# An antibody Fv against a DUF370 domain-containing protein

Target, a DUF370 domain-containing protein from Chloroflexota (residues unprefixed): MDQLWLGYDGLTVRYADVAVILHYHPSLDARIIRAYGRVPTNVRTIVVTGEGVYLPSSWSIDHLRQRLRYWRGARA

Starting Fv (heavy chain H: and light chain L:, each numbered sequentially): VH: QVQLVESGGGVVQPGRSLRLSCAASGFTFRDLQMHWVRQAPGKGLEWVAVIYAYSSSKSYIESVKGRFTISRDNSKNTLYLQMNSLRVEDTAVYYCALEGFTSKESLMNWGQGTLVTVSS VL: DVVMTQSPLSLAVTLGQPASISCRSTQSLVDSDGDIELNWFQQRPGQSPRRLIYKGSKRDSGVPDRFSGSESGTDFTLKISRVEAEDVGLYYCMQNLKNPITFGQGTKVEIK

Backbone model:
Amino acid sequence: MDQLWLGYDGLTVRYADVAVILHYHPSLDARIIRAYGRVPTNVRTIVVTGEGVYLPSSWSIDHLRQRLRYWRGARA
Amino acid sequence: QVQLVESGGGVVQPGRSLRLSCAASGFTFRDLQMHWVRQAPGKGLEWVAVIYAYSSSKSYIESVKGRFTISRDNSKNTLYLQMNSLRVEDTAVYYCALEGFTSKESLMNWGQGTLVTVSS
Amino acid sequence: DVVMTQSPLSLAVTLGQPASISCRSTQSLVDSDGDIELNWFQQRPGQSPRRLIYKGSKRDSGVPDRFSGSESGTDFTLKISRVEAEDVGLYYCMQNLKNPITFGQGTKVEIK
Repeated sequence: MDQLWLGYDGLTVRYADVAVILHYHPSLDARIIRAYGRVPTNVRTIVVTGEGVYLPSSWSIDHLRQRLRYWRGARA
Repeated sequence: QVQLVESGGGVVQPGRSLRLSCAASGFTFRDLQMHWVRQAPGKGLEWVAVIYAYSSSKSYIESVKGRFTISRDNSKNTLYLQMNSLRVEDTAVYYCALEGFTSKESLMNWGQGTLVTVSS
Repeated sequence: DVVMTQSPLSLAVTLGQPASISCRSTQSLVDSDGDIELNWFQQRPGQSPRRLIYKGSKRDSGVPDRFSGSESGTDFTLKISRVEAEDVGLYYCMQNLKNPITFGQGTKVEIK
């Protein structure tokens, strides 16, 4: 409930830890590799945490932004 | 300050199992990537495995795949290495090391090591 | 796998003299951020490794300024401008661009 699934097996992040959501770009590959160990297939979006961790997601940026808005609204 | 303390080393026969532990303190353990690195007697350093902080992703050196399992328990601030089907060539001092999420933080703190000897 | 080759494997130096250790990788170590994923470690006798240099040339906190790292393509160098007694030990280069992470063979530095 407090976790956002990013579309890859076992990859979740706490909603409260999400700072920025970005479109995937190959210039971010080094950051993704440090966090995940590789650049997974079909990555569309990058979730950046407050600690500066760059996590890959197979979800679209609009999908993830919508999930965040709903979570924020439900807690307001 | 960051402290890493390995334990669980010892002498075992080939084919047996051993579990290493690394107790961490001084920082938020759940946010750090953790590594095992080993050094056979009189030899150089060899990276063994990594476990990532935010995912179930793990990576191993080829010679230990299928035999070794890296894991962590964030509630106990502890890193583990389960070593099955041990071979003589696995004899080494095993270090745990931490890594953050930038290249500045790559393998920046190491424990003191624990000796594993595999011999008949 | 990325192979890291160090030379020399052993180096005897007079106190106060410079020392130079070379490391070569089989591939570029530049990541997508433009950072060089090359590190240098020191292992004093009986101790755990200690990082000296990261990103090819940047000194870690608390590392004396007599240590410096430099790079040219896939060739990397660790220099000690004036060797002191406490610098005795093993030195390793390490790449962290690709798994498996790989180290050079190590260079033993000792005082003549």

All structures here are computed, and the effects on binding are estimates from those models, untested by experiment.

## The heavy-chain loops around V53 and R34

The first candidate, H:Y54R/H:S103P, is predicted to be deleterious. In the starting design, H:Y54 lies against V13, V53 and L55, while H:S103 only grazes R34. The candidate cannot be placed reliably on the target. Arginine is plausibly a poor match for that hydrophobic patch, though the proline could also disturb CDR-H3.

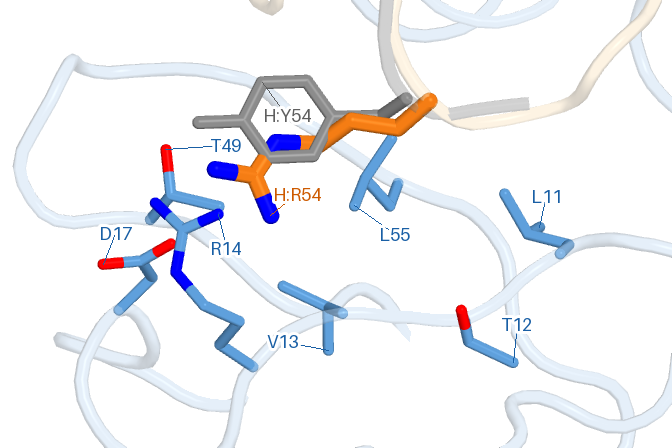
H:Y54R overlaid on the starting pose near L11, V13 and L55, with the old side chain gray, the new one orange and target residues blue. Throughout, dashed lines are the polar contacts of just the one model drawn; the text goes by what most predictions agree on, which may be fewer bonds.

With H:E99Y/H:F101H/L:D33E, the modelled interface improves, and this becomes the current lead. H:E99 has no stable partner, whereas H:Y99 rests against R34, a possible source of the gain since aromatic rings pair well with arginine. H:H101 retains the contact with V53, and L:E33 retains the salt bridges to R31 and R34. The H:Y52 contact with A35 and the H:S57 packing against Y36 are lost.

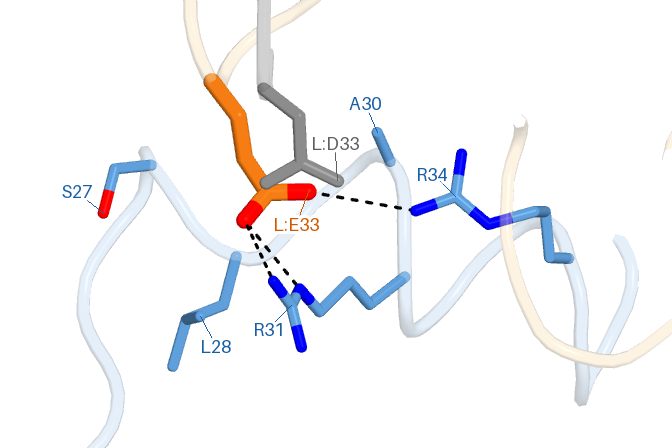
L:D33E beside A30, R31 and R34.

Predicted binding is much weaker for H:Q33M/H:Y54F/H:S55D. In the current lead, H:Q33 and H:S55 hydrogen-bond to the backbone of R34 and Y36 respectively, and H:Y54 covers L11, V53 and L55. No dependable pose emerges. Methionine cannot replace the glutamine's hydrogen bond and aspartate cannot donate one as serine does, so either change may be responsible.

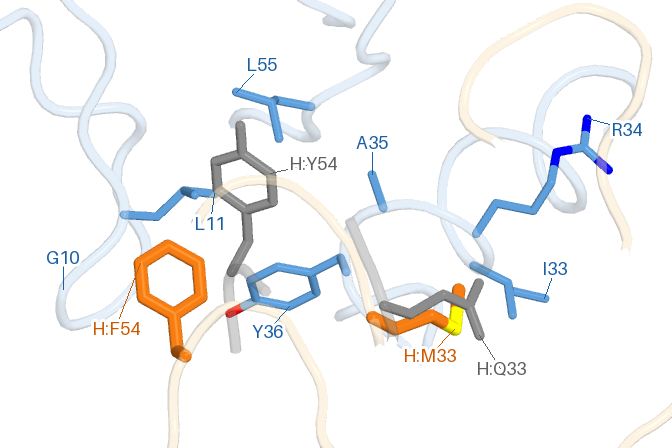
H:Y54F and H:Q33M superimposed on the earlier pose, with L11, R34, A35 and L55.

## CDR-L1 and CDR-H2 along the target helix

H:S103I/L:D31L/L:S32L is computed to be unfavorable. L:D31 gives up its A30 contact and R34 salt bridge for a leucine against R31. L:S32 loses its hydrogen bonds to the S27 and A30 backbone, leaving a leucine that just brushes S27, and H:I103 hardly reaches E51. H:Y54 also leaves V53. New links from H:Y99 to R34 and L:D35 to R31 apparently fail to compensate.

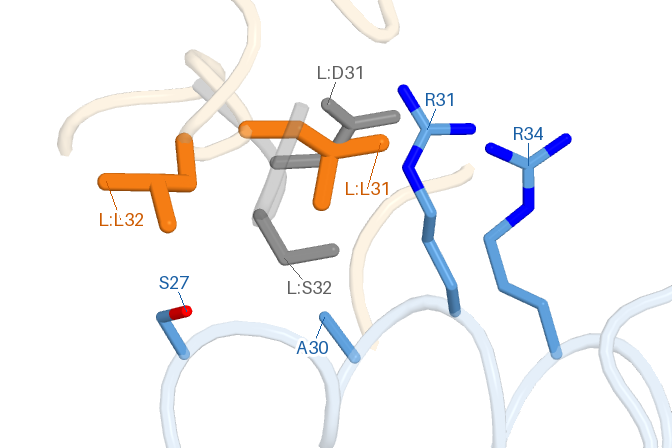
L:S32L and L:D31L near S27, A30, R31 and R34, with the earlier binder overlaid on the candidate's pose.

The pair H:Y52L/H:A53G is predicted to be strongly deleterious. H:Y52 ordinarily lies over Y36 and G37 at the end of the helix, with H:A53 just reaching A35, but the candidate has no reliable placement. Leucine may be a poor substitute for the flat ring, and glycine may loosen the loop.

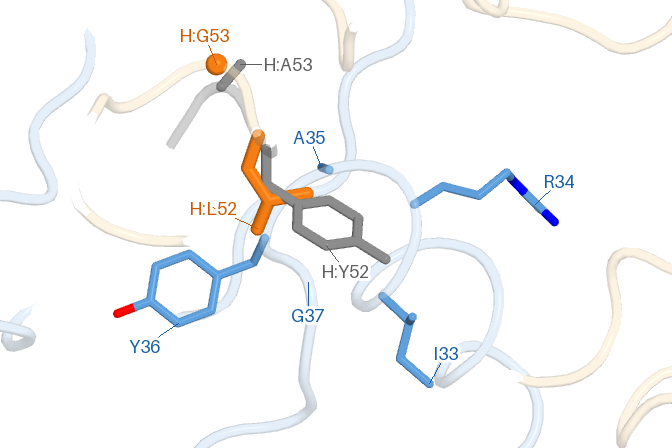
H:Y52L and H:A53G superimposed on the earlier pose beside A35, Y36 and G37.

H:A53P/H:Y54F gives stronger predicted binding and is carried forward. H:P53 now sits against A35. H:F54 keeps the L11, V53 and L55 contacts and adds both packing and a backbone-to-backbone hydrogen bond with A35, while H:Q33 settles against R34. Proline may hold the loop in a suitable shape, and the nonpolar patch seems to have no need of the tyrosine hydroxyl.

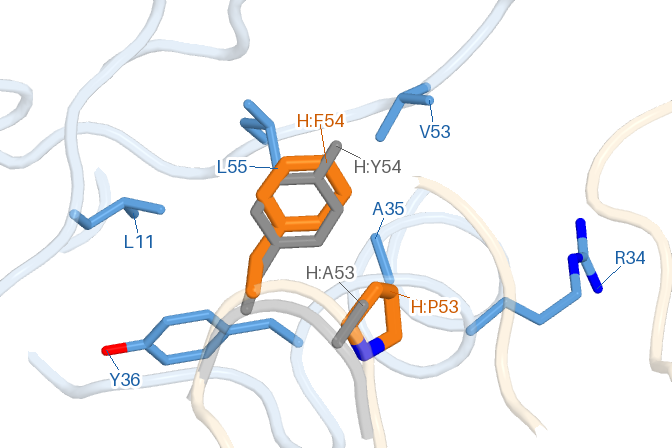
H:Y54F and H:A53P with L11, A35, V53 and L55.

The modelled interface deteriorates sharply with H:S57H/H:Y99N/L:S32P. In the current lead, H:S57 only skims Y36 and R38, but H:Y99 rests on R34 and L:S32 bonds to the S27 and A30 backbone. The candidate's pose is uncertain. Likely costs are the missing ring at H:99 and a proline that cannot donate hydrogen bonds at L:32.

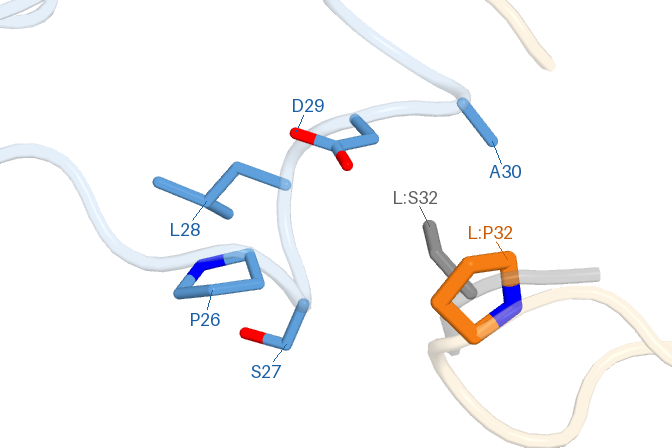
L:S32P next to S27, D29 and A30.

## The edges near E51 and R38

H:D31I/L:N99V is predicted to be beneficial and becomes the current lead. H:D31 touches V53 but puts a negative charge near E51; isoleucine fits against both without that repulsion. Salt bridges appear from H:R30 to E51 and from L:D31 to R34, and H:H101 replaces H:Q33 in packing against R34. Neither residue at L:99 has a steady target contact, so H:D31I is the likelier contributor, although it is not tested alone.

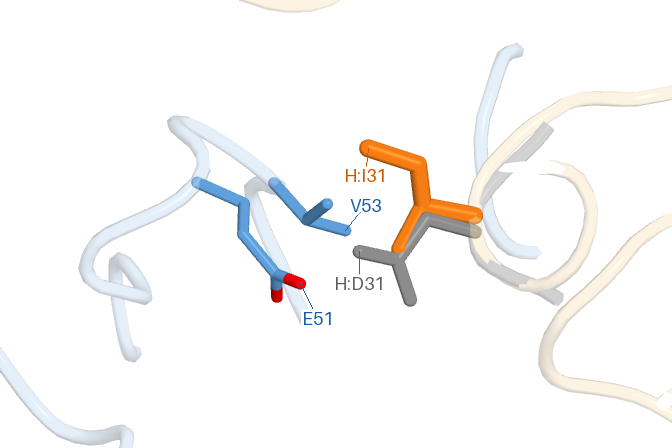
H:D31I alongside E51 and V53.

H:S57Y/H:T102N/H:K104N comes out about neutral in the prediction and is not kept. H:Y57 exchanges serine's hydrogen bond to R38 for packing against Y36 and R38. H:N102 leaves G52 and merely skims R31 and R34, while H:N104 loses the lysine's contact with E51. H:H101 trades R34 for a hydrogen bond to the E51 backbone. Gains and losses appear to cancel.

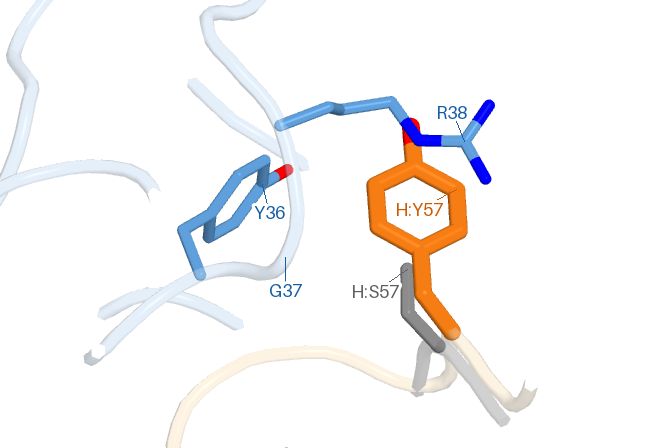
H:S57Y beside Y36, G37 and R38.

## The helix from S27 to Y36

H:Y52V/L:S32F is computed to be highly unfavorable. The Fv adopts a different pose: H:V52 meets R14 instead of Y36 and G37, and L:F32 lies among D2, Y15, Y70 and W71 instead of bonding to the S27, D29 and A30 backbone. Altering the contacts at both ends of the helix probably leaves too little to hold the original arrangement.

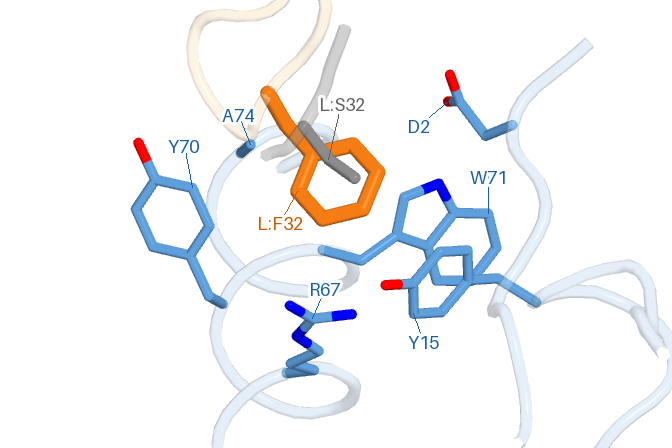
L:S32F among D2, Y15, Y70 and W71, with the earlier binder overlaid on the candidate's pose.

For H:Y52N/H:K104R/L:E33D, predicted binding is far weaker. The changes affect the ring over Y36 and G37, the lysine against E51, and the acid paired with R31 and R34, and no trustworthy pose results. The latter two preserve charge, and aspartate at L:33 makes both salt bridges in the starting design, so suspicion falls mainly on H:Y52N.

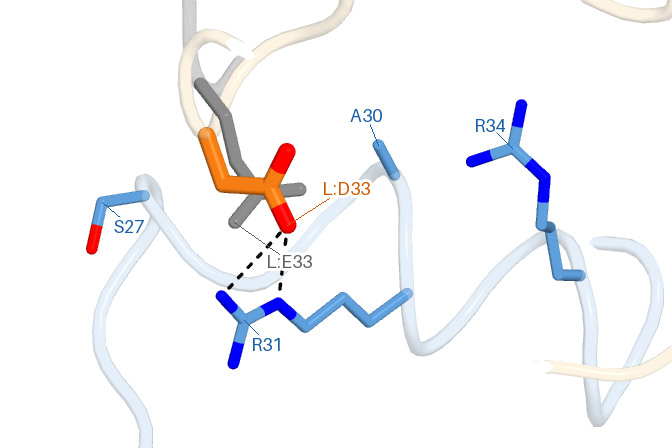
L:E33D with A30, R31 and R34.

H:S55W/L:S32I makes the modelled interface deteriorate greatly. Both serines lose their hydrogen bonds to the target backbone. H:W55 spreads over Y8, Y36, R38, P40 and P56, and L:I32 touches A30. The pose shifts, adding other CDR-H2 contacts but separating H:R30 from E51 and H:I31 from E51 and V53. The extra bulk seems to gain local packing at the expense of the overall fit.

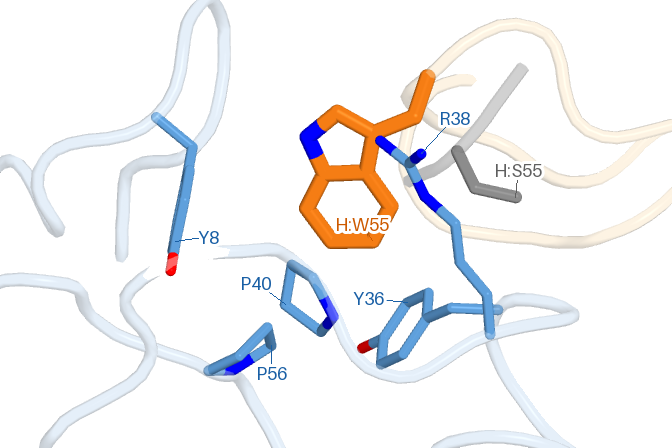
H:S55W near Y8, Y36, R38, P40 and P56, with the earlier binder overlaid on the candidate's pose.

## Around R34 and R38

H:L32S/H:S57D/H:E105D is computed to be favorable and takes over as the current lead. H:D57 turns the hydrogen bond with R38 into a salt bridge. H:D105 lies against R34 and forms a salt bridge with it, where the longer glutamate has no stable partner. H:H101 moves from R34 to the E51 backbone, and L:S32 loses its bond to D29. H:32 has no steady target contact before or after, so the new charge pairs are the probable explanation.

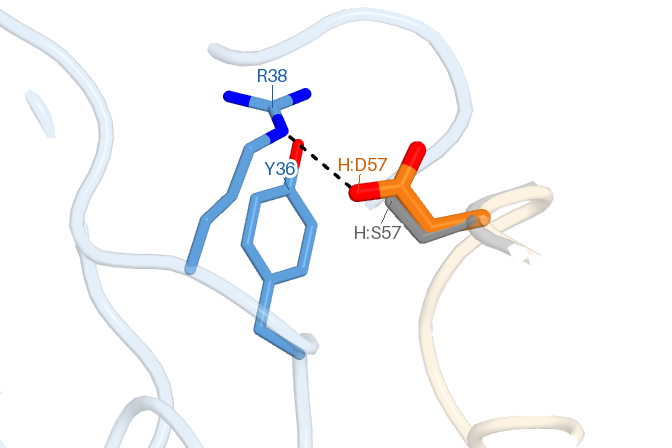
H:S57D next to Y36 and R38.

H:Y52S/H:T102V is predicted to be severely deleterious. H:T102 only grazes R34 in the current lead, whereas H:Y52 covers Y36 and G37, a surface that serine is probably too small to span. The candidate cannot be positioned with confidence, and loss of the ring is again the likelier cause.

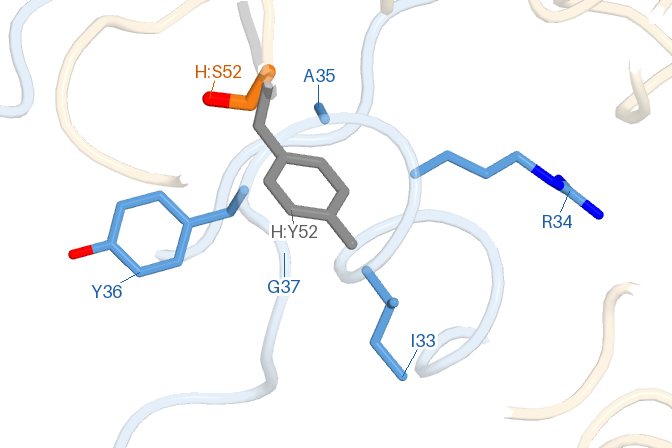
H:Y52S superimposed on the earlier pose near A35, Y36 and G37.

Predicted binding is weaker with H:D57N/L:D60A/L:N96G. Neutral H:N57 bonds to the Y36 backbone in place of the R38 salt bridge. H:D105 also disengages from R34 and H:H101 from the E51 backbone, although L:S32 regains its bond to D29. The lost charge pairs fit the outcome. Neither changed light-chain position has a steady target contact, so any part they play is unexplained.

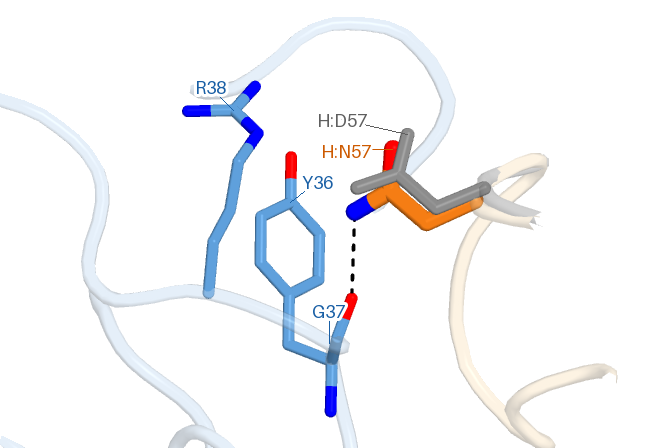
H:D57N with Y36, G37 and R38.

H:Q33E/L:D31N/L:S32H is computed to be very unfavorable. H:E33 forms a salt bridge with R34 but gives up glutamine's hydrogen bond to its backbone, and H:D105 loses R34, perhaps through competition between the acids. L:N31 retains only a faint contact with A30, and L:H32 bonds to D29 instead of the S27 and A30 backbone. The new salt bridge apparently cannot offset these losses.

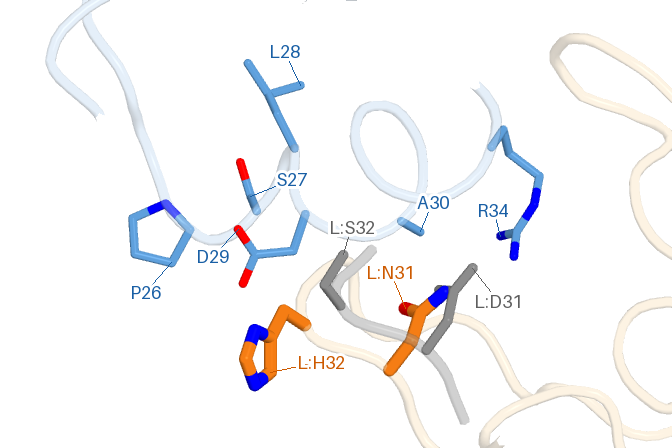
L:S32H and L:D31N beside S27, D29, A30 and R34.

## The interface as a whole

The best design carries H:D31I/H:L32S/H:A53P/H:Y54F/H:S57D/H:E99Y/H:F101H/H:E105D and L:D33E/L:N99V. Its interface is modelled with confidence, and its predicted binding is far stronger than that of the starting Fv.

Final sequences: VH: QVQLVESGGGVVQPGRSLRLSCAASGFTFRISQMHWVRQAPGKGLEWVAVIYPFSSDKSYIESVKGRFTISRDNSKNTLYLQMNSLRVEDTAVYYCALYGHTSKDSLMNWGQGTLVTVSS VL: DVVMTQSPLSLAVTLGQPASISCRSTQSLVDSEGDIELNWFQQRPGQSPRRLIYKGSKRDSGVPDRFSGSESGTDFTLKISRVEAEDVGLYYCMQNLKVPITFGQGTKVEIK

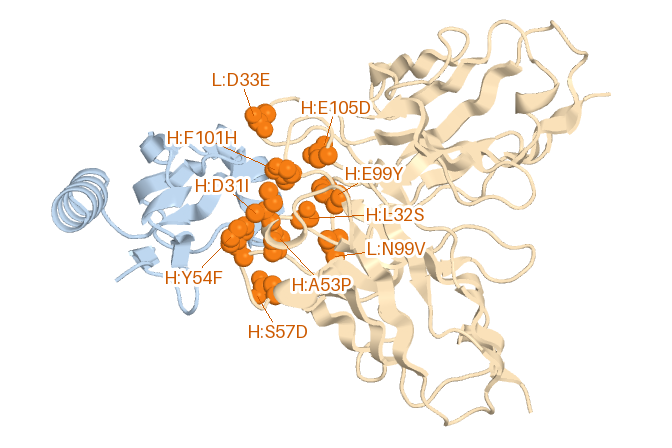
The whole final complex, with the target pale blue, the binder pale orange and side chains that differ from the start as orange spheres.

The predictions favor a binder that holds both ends of the S27 to Y36 helix. At one end, L:S32 hydrogen-bonds to the backbone. At the other, H:Y52 covers Y36 and G37, while H:Q33 and H:S55 bond to the R34 and Y36 backbone. Every candidate replacing one of these four has weaker predicted binding, although each also carries other changes.

Next to the helix, the models favor nonpolar side chains: proline at H:53 against A35, phenylalanine at H:54 on L11, V53 and L55, and isoleucine at H:31 beside V53 and E51. Complementary charges surround this patch, with acids at H:57, H:105 and L:33 facing R38, R34 and R31 respectively, and H:R30 facing D17 and E51. An aromatic ring at H:99 adds packing against R34.

The predictions argue against a charge at H:54, an acid next to E51, a smaller nonaromatic residue at H:52, and bulky replacements for the serines at H:55 and L:32. New packing or a new salt bridge tends to be favored only when the hydrogen bonds to the S27, A30, R34 and Y36 backbone survive.